Q: The target is a DUF6461 domain-containing protein from Agromyces: MSGPRVNVHALLEAFGPEAGALPDCYAEGSAASDWPLLVDAFRQTGWVVRWNSDGSPVLAETAASRLADGDSIRVHPTSSVQVNFFDWGEVAFDFDLRELTDQSAADAVCDVITLVGTALGRDVRAFGEGDTNNAALCFSVTDQRIGLRPSTAG

The starting minibinder is: NERIIVPKEDFDDLLRRILEDVGKRGKILKAVLSEYSSLNPDYHEGVFLYIITVDDNGEEKVFRYKIRVFH

The two are predicted to dock like this:
């Protein structure tokens, strides 16, 4: 990736202490019809993508109905990073800050966020767990860029 | 939609209370619970609860809970 990178230390600082370690990410304005697009995008990556309930492969045509039945999709952009996708009325997912032990892991999470944003053509906003007011990490579809939200200046 | 953090020993009681409260608002048509855990088994578990109800007017509502369970 030749664009600007989000430094792993700055990323961890922006979300704060490890307590509450699962930021919540949302693809703004997304809906059930977006799941096949996203699953097709996952297939282009070569990432491991499986249903949490039984480990089976995720098929684009059945994803929306199975998510609506309460299953979730586990995505591994690398072997050390897990991202879980859920139907939250929008396309939603989380990641574990404790897995971001180096820059490569942080890059992997940012790659997932960027893929979601580009595949769906939507902003993706990641909020600290329990923080619904300010997204600490955002992909902007207008700018085609991911970045941290400044805490002191915009 | 709600986010809740609960100790493991309180999870079953929390789940029961949620279903009771939601059931007062309408007839529960569907309730599904999906569990997952971090790659590191020492980390907290993530649980989603998805509930669909229908009220006396025939209106359907969806209630979604993300529940963190800690040890």
């Amino acid at each position: 990736m030749s664009g600007p990178r989000v430094n792993v230390h700055a990323l961890l600082e922006a979300f704060g202490p490890e307590a509450g370690a699962l930021p919540d990410c949302y693809a703004e304005g997304s809906a059930a019809s977006d799941w096949p697009l996203l699953v097709d995008a996952f297939r282009q990556t070569g990432w491991v993508v499986r249903w949490n309930s039984d480990g089976s492969p995720v098929l684009a045509e059945t994803a929306a109905s199975r998510l609506a039945d309460g299953d979730s999709i586990r995505v591994h952009p690398t072997s050390s990073v897990q991202v879980n996708f859920f139907d939250w009325g929008e396309v939603a997912f989380d990641f574990d800050l404790r897995e971001l032990t180096d820059q490569s892991a942080a890059d992997a999470v940012c790659d997932v966020i960027t893929l979601v944003g580009t595949a769906l053509g939507r902003d993706v906003r990641a909020f600290g767990e329990g923080d619904t007011n300010n997204a600490a990490l955002c992909f902007s579809v207008t700018d085609q860029r991911i970045g941290l939200r400044p805490s002191t200046a915009g | 939609n709600e986010r809740i953090i609960v100790p493991k020993e309180d999870f079953d009681d929390l789940l029961r209370r949620i279903l009771e409260d939601v059931g007062k608002r309408g007839k529960i048509l569907k309730a599904v619970l999906s569990e997952y855990s971090s790659l590191n088994p020492d980390y907290h578990e993530g649980v989603f609860l998805y509930i669909i109800t229908v009220d006396d007017n025939g209106e359907e509502k969806v209630f979604r809970y993300k529940i963190r369970v800690f040890h």

A: Every structure and effect described here is a computer prediction, not a measurement.

Q: With S34G/F48L, would the binder be predicted to hold the target more firmly?

A: Yes, more firmly. Binder position 34 gives up a hydrogen bond to the target's G70 backbone, while L48 rests against target F86 and W88, as the phenylalanine does. The binder shifts, bringing its N1 to target D24 and Y26. Neither replacement can be credited alone. Both enter the parent sequence, the best design so far, on which each mutant is built.

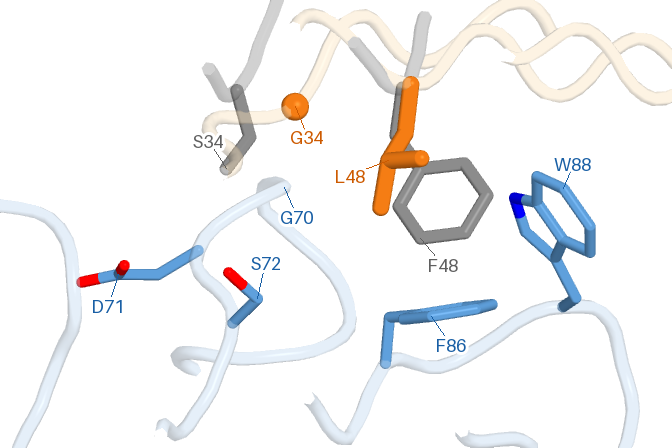
S34G/F48L near target G70, F86 and W88, with old side chains gray, new ones orange and target residues blue. Each close-up shows one of several predicted models, with close polar atoms joined by dashes; some don't hold up in repeat predictions, and the text doesn't count them.

Q: Does L39T reduce the predicted hold?

A: No, it is about the same, so the parent sequence stays. The binder's loop leucine lies against target H76, S80, V81 and Q82, whereas threonine only grazes R74 and Q82. A new hydrogen bond from binder S37 to target R74 may compensate.

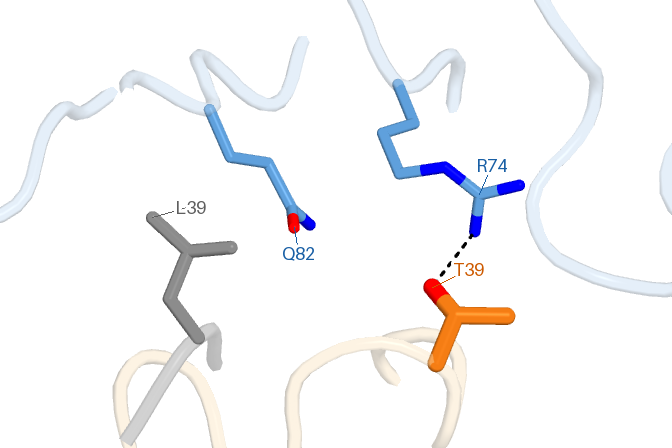
L39T near target R74 and Q82, with the old binder superimposed on the new pose.

Q: Might L39E/Y65L/K66L be expected to bind more poorly?

A: Yes, far poorer binding is expected, and the mutant cannot be placed reliably. Binder Y65 only brushes target W88, but binder K66 forms salt bridges with target D24 and D94. Losing that positive charge is a plausible cause, though not isolated here.

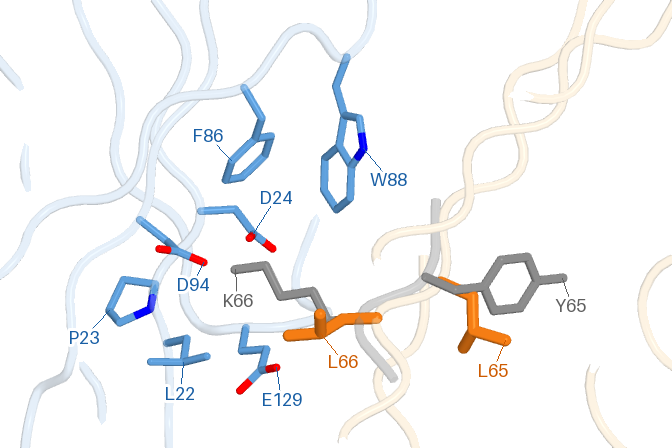
Y65L/K66L overlaid on the earlier pose, near target D24, W88 and D94.

Q: Would L39R/Y65F give a firmer predicted hold?

A: No, about as firm as before. Arginine trades leucine's packing for hydrogen bonds to the target backbone at S79 and S80, perhaps an even exchange. Either ring at binder position 65 only skims target W88.

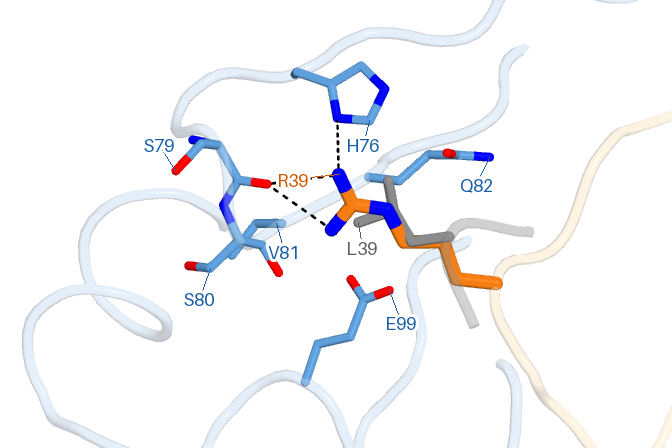
L39R near target H76, S79, S80 and Q82.

Q: Does L39Y/Y50K/R64W weaken the modelled hold?

A: Yes, it is reduced, and the pose is uncertain. In the parent sequence, Y50 and R64 both lean on target W88 and hydrogen-bond to the target backbone. Disturbing them may matter, but the replacements cannot be separated.

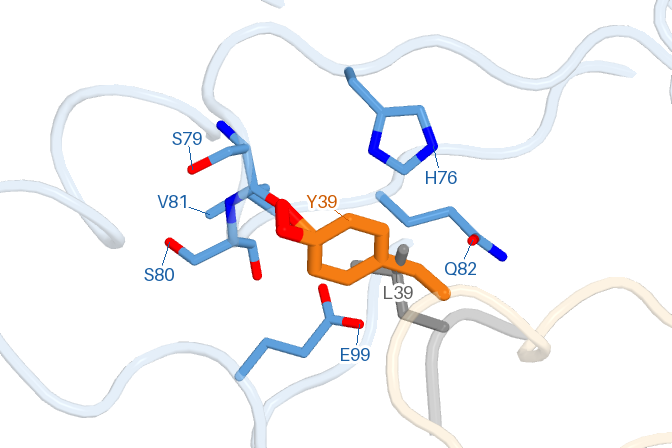
L39Y near target H76, V81 and Q82.

Q: Might N1G/Y65L/K66E be expected to bind less well?

A: Yes, much poorer binding is expected, with no dependable pose. Glycine lacks the side chain of binder N1, a residue that hydrogen-bonds to target D24 and Y26. Glutamate at 66 would face target D24 and D94, probably turning attraction into repulsion.

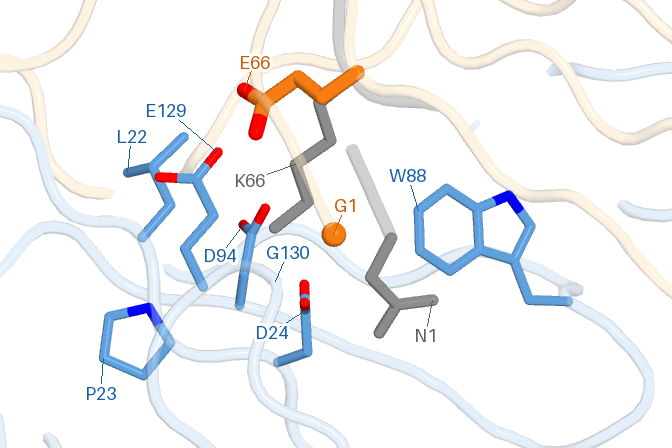
N1G/K66E overlaid on the earlier pose, near target D24, W88 and D94.

Q: With Y36L/L39K/Y50E, would the modelled binder hold more firmly?

A: No, less firmly. Binder Y36 sits against target L22, N84 and D94 and hydrogen-bonds to D94, which leucine's side chain cannot do. The packing of binder L39 and Y50 is also at risk, but without a reliable pose the cause stays open.

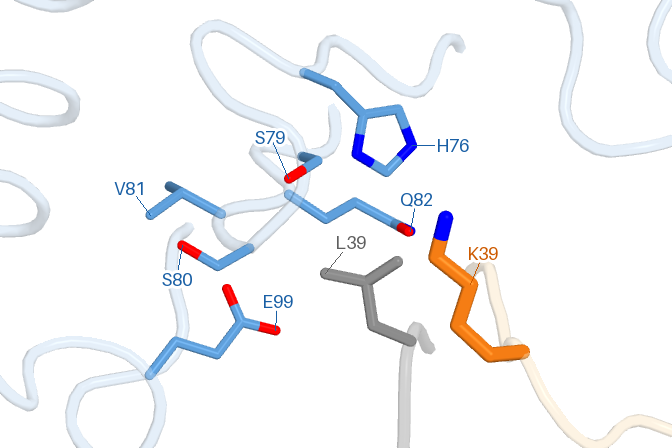
L39K overlaid on the earlier pose, near target H76, Q82 and E99.

Q: Does L48V loosen the predicted hold?

A: Yes, it loosens, and the binder's placement becomes unclear. Leucine reaches the rings of target F86 and W88. Valine is also hydrophobic, but may be too short to cover them.

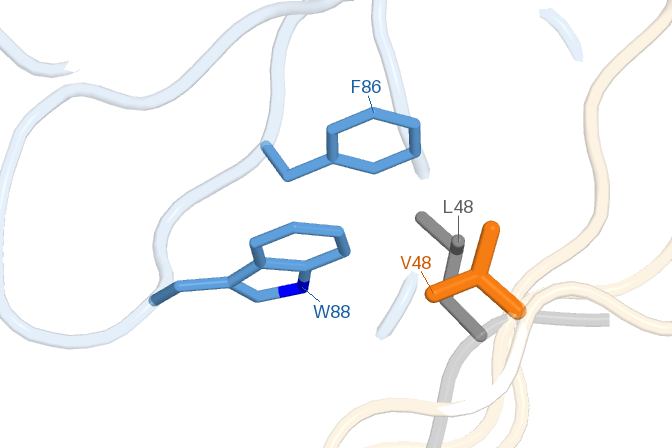
L48V beside target F86 and W88.

Q: Might K66Q be expected to bind more poorly?

A: Yes, far more poorly, with no trustworthy pose. The lysine pairs with target D24 and D94, hydrogen-bonds to the L22 backbone and lies along W88. Glutamine can form hydrogen bonds but is neutral, so this single replacement suggests that the charge matters.

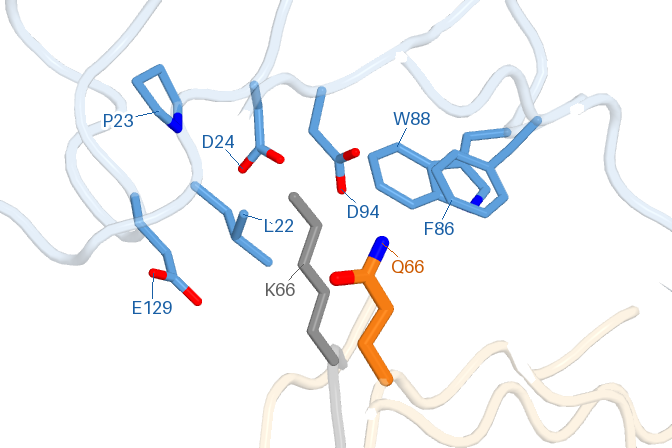
K66Q near target L22, D24, W88 and D94.

Q: Would R64K make the computed hold firmer?

A: No, it stays about as firm. Lysine keeps arginine's packing against target W88 but loses the hydrogen bond to its backbone, so that bond seems dispensable.

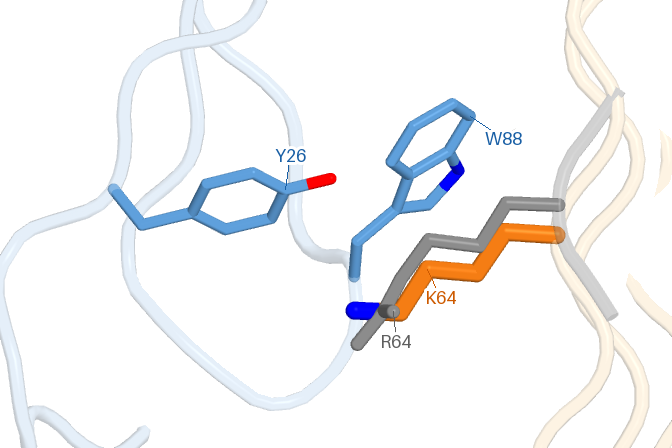
R64K near target Y26 and W88.

Q: Does Y43V reduce the predicted hold?

A: No, it is essentially unaffected. The tyrosine hydrogen-bonds to target D96 and rests on R98, while valine makes no lasting contact. Binder N40 now meets target R98, possibly offsetting the loss.

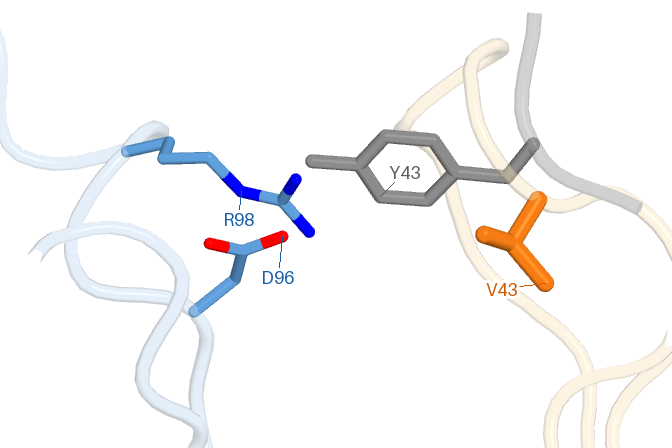
Y43V near target D96 and R98.

Q: Might Y36K be expected to bind less well?

A: Yes, poorer binding is expected. Lysine still touches target N84 but loses tyrosine's contacts with L22 and D94, and the binder shifts. Although target D94 is acidic, this spot appears to prefer a hydroxyl-bearing ring to another positive charge.

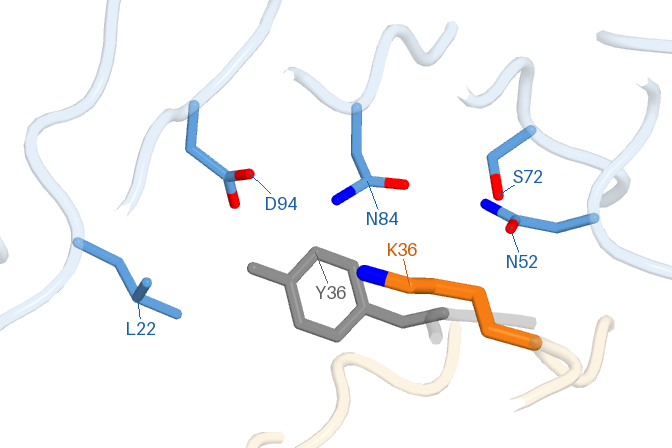
Y36K near target L22, N84 and D94.

Q: With R64K/K66M, would the predicted grip be firmer?

A: No, less firm, and the pose is unresolved. Since R64K alone changes little, K66M is the likelier cause. Methionine approximates lysine's shape but cannot form salt bridges with target D24 and D94.

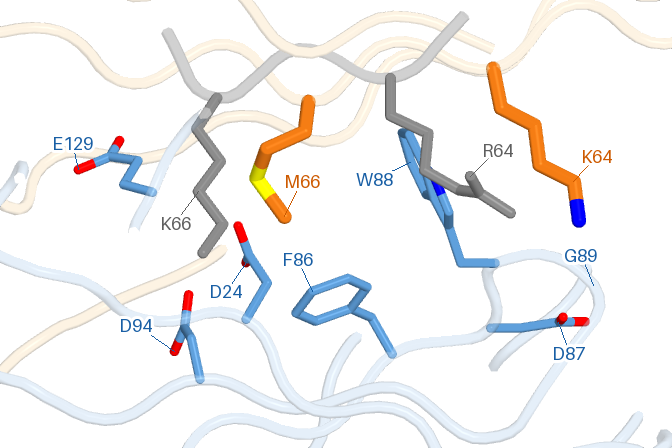
R64K/K66M near target D24, D87, W88 and D94.

Q: Does S37Q/Y50M/K66I reduce the modelled hold?

A: Yes, it is reduced, and no clear pose emerges. The charge at binder position 66 is lost again. Binder S37's hydrogen bonds to target N52 and Q82, and binder Y50's contacts with target W88 and G89, may suffer too.

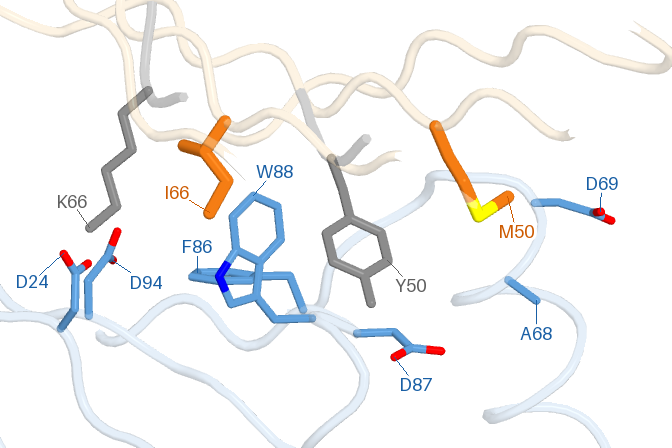
Y50M/K66I near target D24, A68, W88 and D94.

Q: Might N1Y/L39W be expected to bind more poorly?

A: Yes, poorer binding is expected. Both rings find partners: tyrosine meets target D24, W88 and G130, and tryptophan meets H76, S79 and Q82. However, binder Y50 leaves target W88 and G89, and binder K66 loses its bond to target L22. The added bulk may cost more elsewhere than it gains locally.

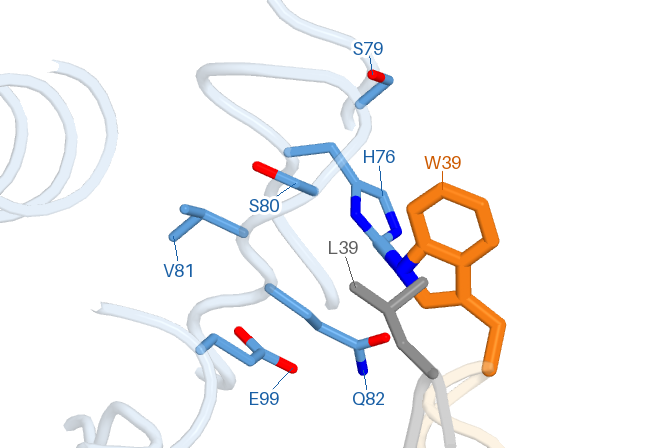
L39W near target H76, S79 and Q82.

Q: Would R25E give a firmer predicted hold?

A: Yes, firmer, and it joins the parent sequence. Neither residue at this binder helix position steadily touches the target. Binder N1 gains a contact with target T132, but the contacts do not really explain the improvement.

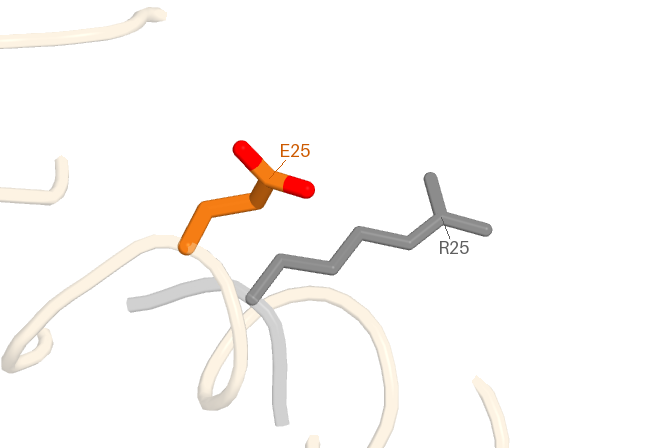
R25E, with no target residue near enough to draw.

Q: Does L48Y/Y50L weaken the computed hold?

A: Yes, it weakens. Binder Y48 keeps target F86 and adds G70 and a hydrogen bond to the D87 backbone, while binder L50 merely grazes target A68. The pose shifts and both positions lose target W88, which may contribute.

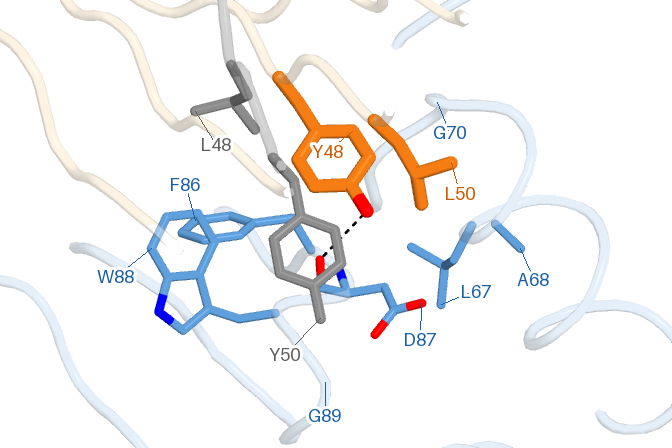
L48Y/Y50L near target A68, G70, F86, D87 and W88.

Q: Might Y43S/G46V/Y50I be expected to bind more poorly?

A: No, it should bind far better, and all three replacements are kept. Binder positions 43 and 46 have no lasting target contact before or after, and position 50 loses target W88 and G89. The binder resettles, with its N1 on target W88 and its R3 on target D24. The benefit may be indirect, and no one replacement can claim it.

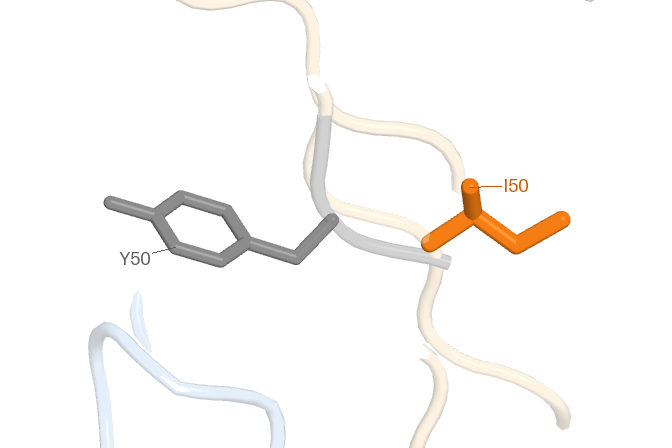
Y50I, with the old binder superimposed on the new pose and no target residue near enough to draw.

Q: Which design is best overall?

A: The one carrying R25E/S34G/Y43S/G46V/F48L/Y50I, predicted to bind far better than the start: NERIIVPKEDFDDLLRRILEDVGKEGKILKAVLGEYSSLNPDSHEVVLLIIITVDDNGEEKVFRYKIRVFH

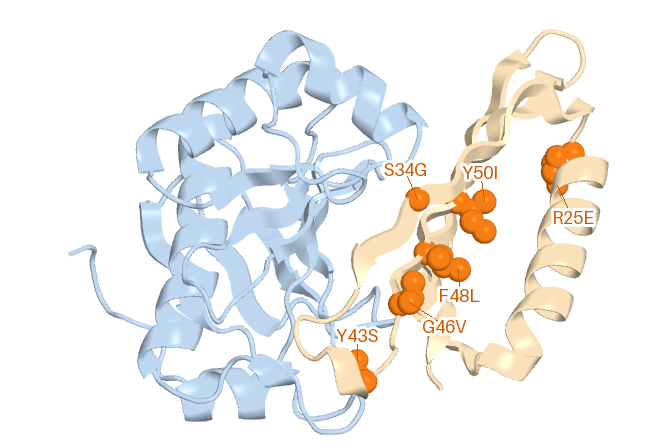
The final complex, with the target pale blue, the binder pale orange and side chains that differ from the start as orange spheres.

Q: What does this target want from a binder?

A: The predictions favor lysine at binder position 66, bridging target D24 and D94, and tyrosine at 36, bonding to target D94. They also favor covering target F86 and W88. Binder L48 helps do so in earlier poses, while in the final one binder L49 meets F86, and binder N1, R3, R64 and K66 surround W88. Binder R3, K30, R64 and R68 pair with the target acids D24, D69, D87 and E129 respectively, though their individual worth is not established.

Binder position 39 tolerates threonine or arginine, and 64 tolerates lysine. Glutamate at 25 and the combination of S43, V46 and I50 are favored despite lacking steady target contacts. The predictions argue against a neutral or acidic residue at 66, lysine at 36, valine at 48 in the earlier pose, and bulky rings at 1 and 39 together.